# Fitting an antibody to a bacterial zinc ribbon protein

The target is a putative zinc ribbon domain-containing protein from bacteria, possibly just one domain of it. The binding site combines a helical face with neighbouring loops, offering aromatic, aliphatic and charged side chains.

Target sequence: MEEMTYCQSCGMPLTSGTHGTEHDGSQNKEYCLYCYKHGAFVDDHTMEEMIAISLTHMKEAGILEEQGKTEEEALAFMNDFFPELKRWKKSS

The binder is an antibody Fv with a heavy chain (HC) and a light chain (LC), each numbered sequentially.

Starting design: VH: QVQLVQSGAEVKKPGSSVKVSCKASGYIFTYSAINWVRQAPGQGLEWMGRILVYGNDIDYNGKFKGRVTITADKSTSTAYMELSSLRSEDTAVYYCARENRIFFSLDYWGQGTLVTVSS VL: DIVMTQTPLSLPVTPGEPASISCRSSKSLVNSGDSNLLYWYLQKPGQSPQLLIYQASRLHSGVPDRFSGSGSGTDFTLKISRVEAEDVGVYYCAQFWNVPYTFGGGTKVEIK

Structure prediction before any mutation:
């Protein structure tokens, strides 16, 4: 199976040490350990709440400054990006 | 400014329990994980466990054989670590540390809590 | 459990000179995303540990650029290009690849 490069819930990069788990304890290939454990999402956030969480962490980590992006630019990107993630994608 | 403030030093007898608190401020407590790490006098660092605060999901170091209980109180932004059946070897400074969600690093540490186990 | 082995255990240094600390893991810490879940911490005398390097080679905010991390897989190195008096303390590598998370035994850096 191919491993996803980023969490399909919060957008963080996926690595072997950061994958979530299925009910049987096996590695989930699509979601990180903050979002998905034991075969279920560990939170009940809306997409908008998850964007706020991810933006907050990107700011705190200095990622926006490193990328030369304003908070407004990053939010706009996330509003386009998150709806394409598996967790948030509409069935259509 | 992220801060983790721990409860004060304790002196305990073998066989008893200790519960160390770690009050977090300066960030949204439920967005991150809290790790517990201890250090015996003159020794290195030893990981005890981690709690994902929002979902209350905990990973323990099996070395402690179920003697460690990690909890969190979301309403007070406080994490707890309880170590039971204390032995003299449990004499150590106990640290809490915040896990950065993006980099999986322990980027902010509490000041440490000395627990002394002696007869 | 992943065993982390640091060398040397003690590193006396002359101020202004370089220093190098080795960390070896019993298992590869690199994954499909090329991230190494290897971290370096400094514990100055009487203080809590503080993060220096995350993911093998990235400097934590506020860490001077005289510090650098390198390596991949099982072999990692922390370098200080010119040691200053404030750099004394015990340096620990750590892996966050698998539970239980584990630390190296530490390297005590002192001014000789």

At the outset, the HC loops meet target Tyr34, Lys37 and the helix around His57, while LC CDR-L1 lies along target Thr15 to Gly17. Each design makes one or two swaps in the parent, meaning the best design so far. All structures and binding effects here come from computation, not measurement.

## Design 1

What happens with HC Ser32Asp in CDR-H1 and HC Leu52Trp in CDR-H2 together?

Prediction: The design ranks far lower, and the parent stays. In the parent, HC Ser32 only grazes target Tyr34 and His57, while HC Leu52 rests against Tyr34. The variant cannot be placed reliably, so its contacts are unknown. Either the added charge or the bulky indole could be responsible.

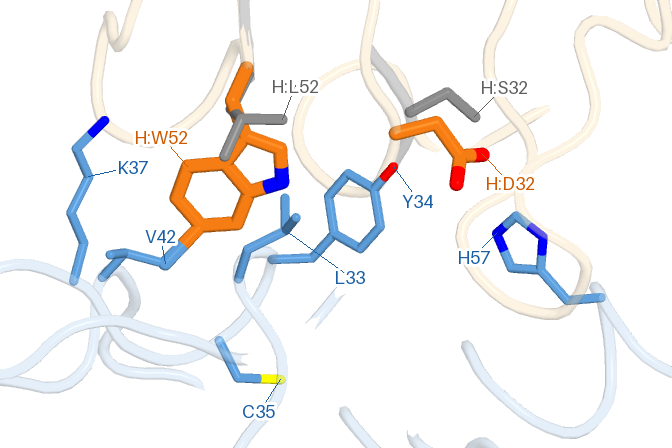
HC Ser32Asp and Leu52Trp near target Tyr34, Lys37 and His57, with old side chains gray, new ones orange and target residues blue. Throughout, dashed lines are the polar contacts of just the one model drawn; the description keeps to bonds found in a majority of the models.

## Design 2

How does HC Ile102Met in CDR-H3 fare alongside LC Asn31Asp in CDR-L1?

Prediction: The pair ranks about level with the parent and is not kept. HC Met102 retains isoleucine's packing against target His57, Met58 and Ile63, and adds Met12. LC residue 31 shifts its hydrogen bond from target Thr15 to Ser16 and stops packing against Thr15. The swaps may each be neutral, or they may cancel.

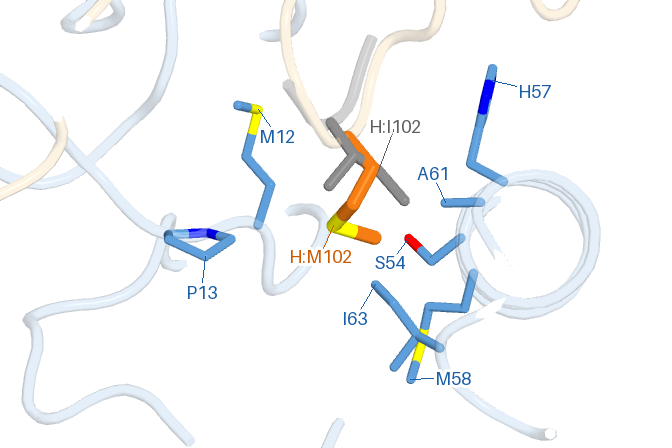
HC Ile102Met among target Met12, His57, Met58 and Ile63.

## Design 3

What does HC Tyr54His do in CDR-H2?

Prediction: Binding is predicted to be essentially unchanged, so tyrosine stays. Both rings lie against target Asp43 and His45 and hydrogen-bond to Asp44. Either polar aromatic seems able to do this job.

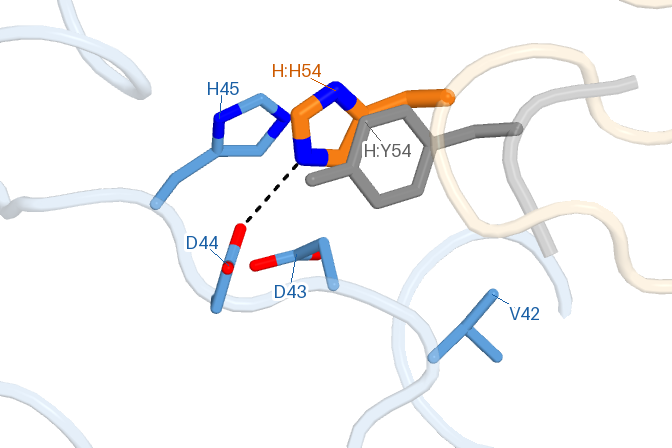
HC Tyr54His beside target Asp43, Asp44 and His45.

## Design 4

What follows from HC Arg101Ser in CDR-H3?

Prediction: This design is predicted to bind far more weakly and is dropped. HC Arg101 lies against target Tyr34 and His57, whereas the serine variant yields no trustworthy model of the complex. Arginine's long chain and flat guanidinium suit aromatic neighbours, and serine is probably too short to replace that surface.

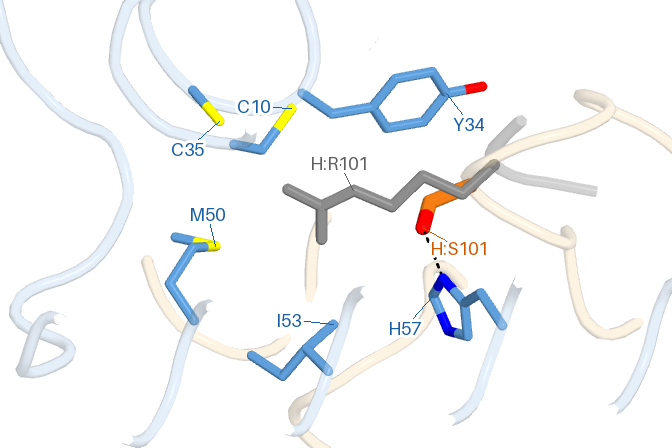
HC Arg101Ser with target Cys10, Tyr34, Ile53 and His57.

## Design 5

Where does LC Leu37Tyr, in CDR-L1, leave the design?

Prediction: It ranks lower, so leucine remains. LC Leu37 sits against target Gly17, and with tyrosine the binding arrangement is uncertain. Packing against glycine means approaching the backbone closely, which may leave little room for a long, rigid ring.

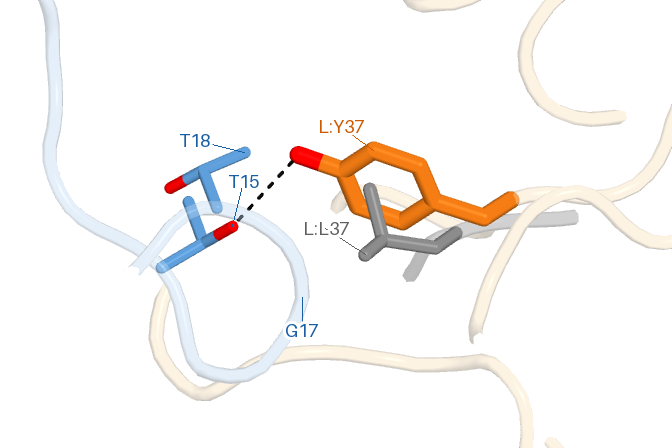
LC Leu37Tyr near target Thr15, Gly17 and Thr18.

## Design 6

What should we expect from HC Ser32Tyr in CDR-H1?

Prediction: The design is predicted to bind far more tightly and becomes the parent. Where serine hardly reaches the target, tyrosine packs against His57 and hydrogen-bonds to Glu60. The ring plausibly fills a gap beside the helix while presenting its hydroxyl to the carboxylate.

Elsewhere, HC Ile102 gains contact with target Ala61, HC Ala33 loses target Tyr34, and HC Asp107 comes near the similarly charged target Glu60.

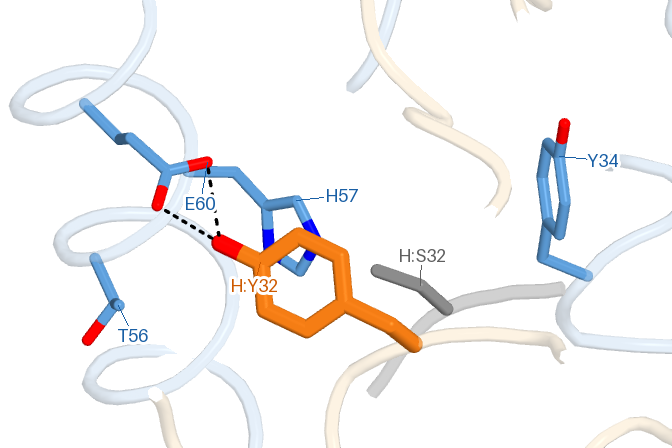
HC Ser32Tyr with target Tyr34, Thr56, His57 and Glu60.

## Design 7

Next door in CDR-H1, what does HC Tyr31Ser do?

Prediction: It is predicted to bind worse than the new parent and is set aside. The binder's backbone hydrogen bond to target His57 survives, but the ring's packing against Ile53 and Thr56 disappears. HC Tyr54 gains packing against target Asp44, apparently too little to compensate for uncovering the helix.

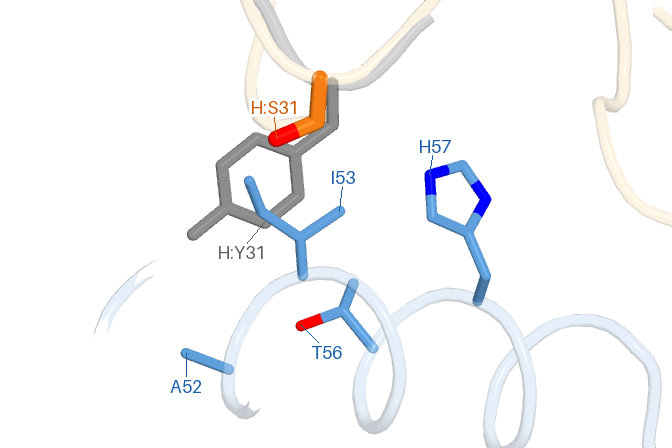
HC Tyr31Ser beside target Ile53, Thr56 and His57.

## Design 8

How does HC Tyr32Arg in CDR-H1 compare with the parent?

Prediction: Arginine ranks lower, and tyrosine stays. It preserves packing against target His57, adds a hydrogen bond there, and replaces the hydrogen bond to Glu60 with a salt bridge. These attractive contacts do not explain the decline. Perhaps immobilising a flexible, charged side chain and stripping away its water costs more than they return.

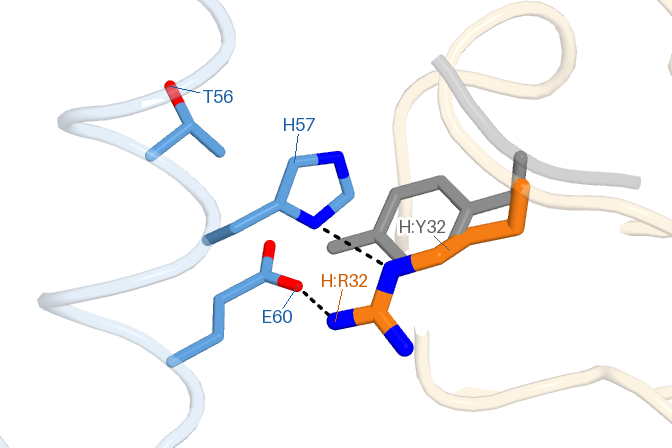
HC Tyr32Arg beside target Thr56, His57 and Glu60.

## Design 9

What comes of pairing HC Leu52Trp in CDR-H2 with LC Ser32Arg in CDR-L1?

Prediction: Much weaker binding is predicted, and neither swap is kept. Tryptophan, like leucine, contacts target Tyr34. LC Arg32 loses serine's hydrogen bonds with target Ser16 and merely brushes Thr5 and Leu14. That loss may matter, although HC Trp52 also appears in Design 1, which ranks far lower too. Neither design isolates it.

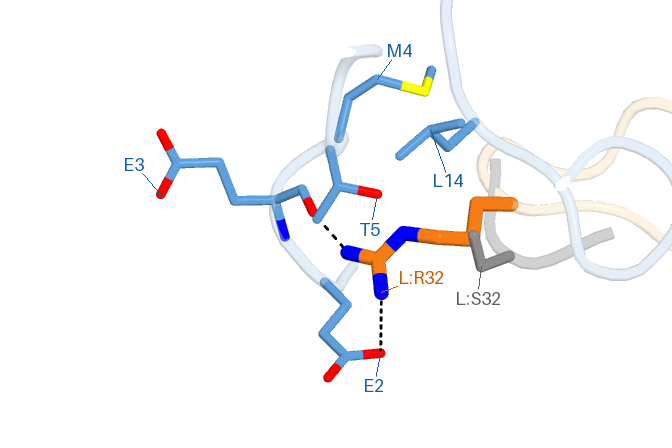
LC Ser32Arg near target Glu2, Thr5 and Leu14, with the old binder overlaid on the new pose.

## Design 10

What is the effect of HC Phe104His in CDR-H3?

Prediction: The design ranks higher and takes over as parent. Histidine keeps phenylalanine's packing against target Thr18 but exchanges packing against Tyr34 for a hydrogen bond. A ring containing nitrogen can partner a tyrosine hydroxyl, which probably suits this partly polar spot.

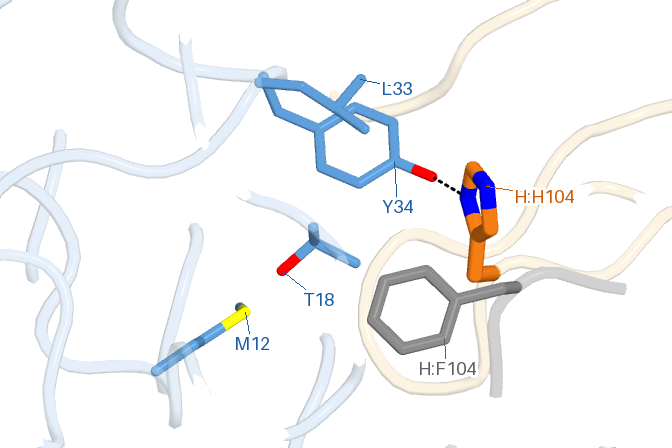
HC Phe104His among target Thr18, Leu33 and Tyr34.

## Design 11

What happens with HC Tyr31Phe in CDR-H1?

Prediction: The design is predicted to bind more weakly, so the parent stands. Both rings meet target Ile53 and Thr56, leaving the difference unexplained by contacts. Since only the hydroxyl is removed, it may contribute through solvation or loop conformation.

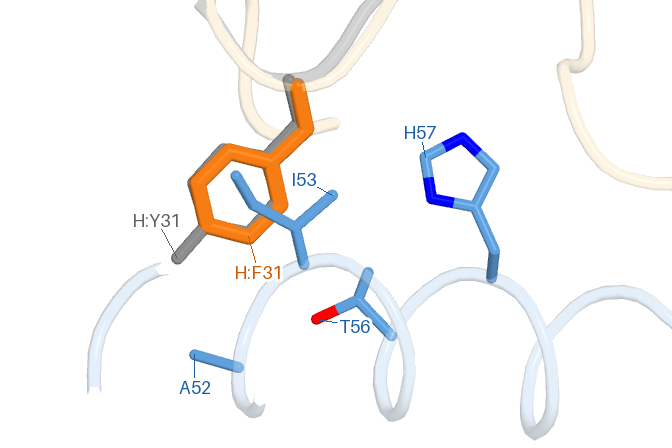
HC Tyr31Phe beside target Ala52, Ile53 and Thr56.

## Design 12

How does LC Gly33Asn in CDR-L1 fare?

Prediction: It ranks about the same, and glycine stays. Glycine scarcely meets target Thr15, whereas asparagine packs against Met4 and hydrogen-bonds to the Leu14 backbone. The new contacts bring no evident benefit, perhaps because the loop gives up glycine's conformational freedom.

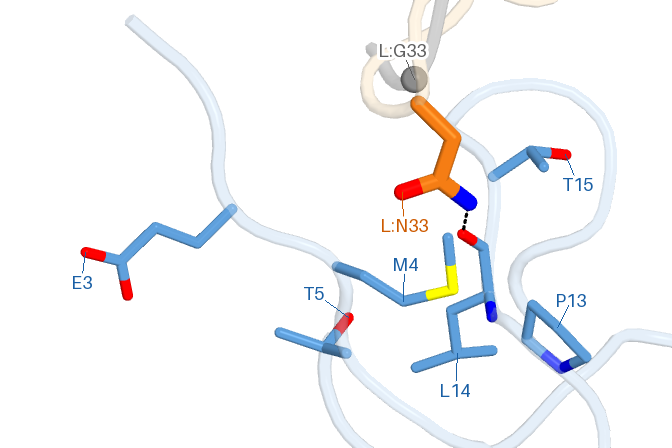
LC Gly33Asn near target Met4, Leu14 and Thr15.

## Design 13

What should we expect from HC Asp59Gly in CDR-H2?

Prediction: The variant is predicted to bind worse and is discarded. Aspartate forms a salt bridge with target Lys37, which glycine hardly reaches. HC Tyr54 also trades its hydrogen bond to target Asp44 for one to the Tyr34 backbone and gains packing against Val42. Losing the charge pair is the simplest explanation, though this rearrangement could contribute.

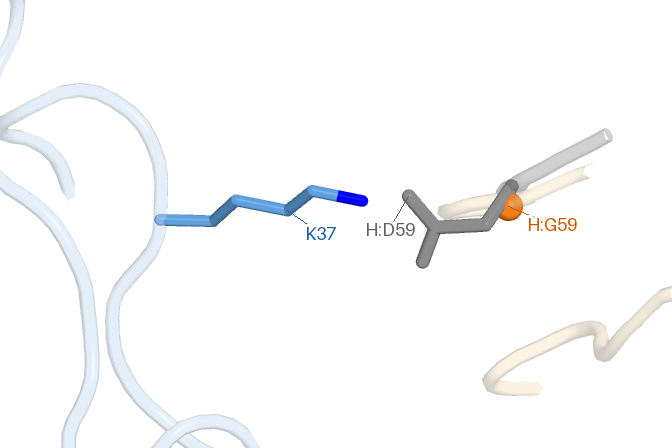
HC Asp59Gly beside target Lys37.

## Design 14

Where does HC Phe103Tyr, in CDR-H3, land?

Prediction: It roughly ties with the parent and is not carried forward. Either ring rests on target Ala61. Tyrosine adds a hydrogen bond to that residue's backbone, but HC His104 loses its bond to target Tyr34, so gain and loss may balance.

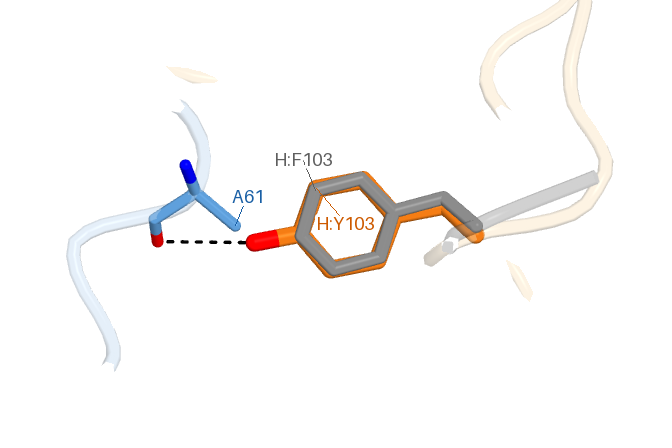
HC Phe103Tyr beside target Ala61.

## Design 15

What does HC Arg98Tyr do in CDR-H3?

Prediction: The swap ranks lower, so arginine remains. The salt bridge to target Glu60 gives way to a glancing contact. HC Asp107 also ceases to lie near Glu60, but that relief from like charges seems insufficient to replace a positive partner for the glutamate.

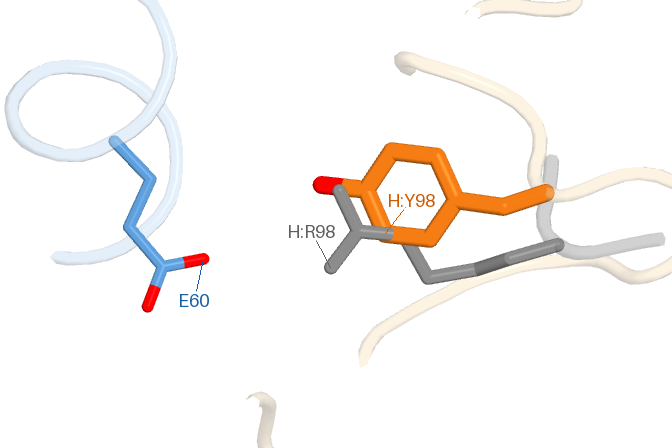
HC Arg98Tyr beside target Glu60.

## Design 16

What comes of HC Ile102Leu in CDR-H3 together with LC Ser32Asp in CDR-L1?

Prediction: This design is predicted to bind better, and both swaps are kept. HC Leu102 retains target Met12 and His57 but gives up Met58, Ala61 and Ile63. LC Ser32, which in this parent only skims target His19, becomes an aspartate that forms a salt bridge with Lys29. The charge pair is a tempting explanation, but neither swap is tested alone.

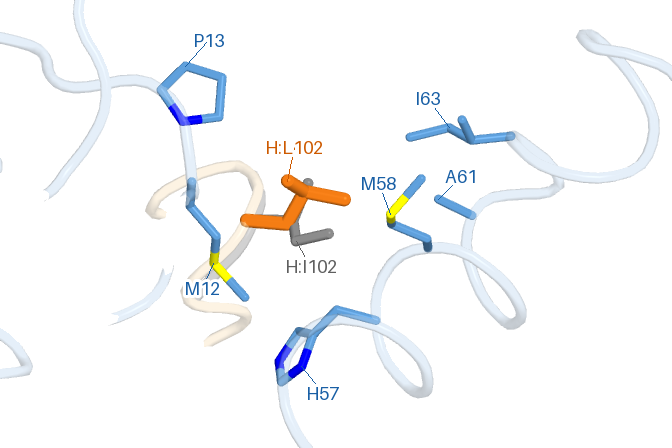
HC Ile102Leu among target Met12, His57, Met58, Ala61 and Ile63.

## What does this target want from a binder?

Design 16 is the best overall and ranks far higher than the start, with a confidently modelled interface. It carries HC Ser32Tyr, HC Ile102Leu, HC Phe104His and LC Ser32Asp.

Final design: VH: QVQLVQSGAEVKKPGSSVKVSCKASGYIFTYYAINWVRQAPGQGLEWMGRILVYGNDIDYNGKFKGRVTITADKSTSTAYMELSSLRSEDTAVYYCARENRLFHSLDYWGQGTLVTVSS VL: DIVMTQTPLSLPVTPGEPASISCRSSKSLVNDGDSNLLYWYLQKPGQSPQLLIYQASRLHSGVPDRFSGSGSGTDFTLKISRVEAEDVGVYYCAQFWNVPYTFGGGTKVEIK

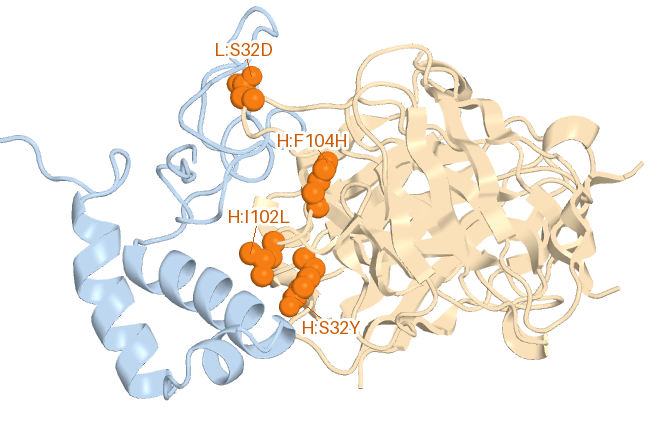
The whole final complex, with the target pale blue, the binder pale orange and side chains that differ from the start as orange spheres.

Along the target helix, the predictions favor tyrosines at HC 31 and 32, the first covering Ile53 and Thr56, the second meeting His57 and Glu60. Around target Tyr34, they favor the long arginine at HC 101 and a hydrogen-bonding histidine at HC 104, with HC Leu52 and Glu99 also making contact.

They also favor opposite charges at particular positions: HC Arg98 for target Glu60, HC Asp59 for target Lys37 and, less certainly, LC Asp32 for target Lys29. There is latitude for tyrosine or histidine at HC 54, phenylalanine or tyrosine at HC 103, and apparently several nonpolar side chains at HC 102.

The predictions argue against removing those charges, shortening HC 101, or placing serine or phenylalanine at HC 31, arginine at HC 32 or tyrosine at LC 37. HC Trp52, HC Asp32 and LC Arg32 are suspect, though seen only in paired swaps. An added hydrogen bond or salt bridge does not by itself ensure tighter predicted binding, since the side chain carrying it apparently has to suit its position too.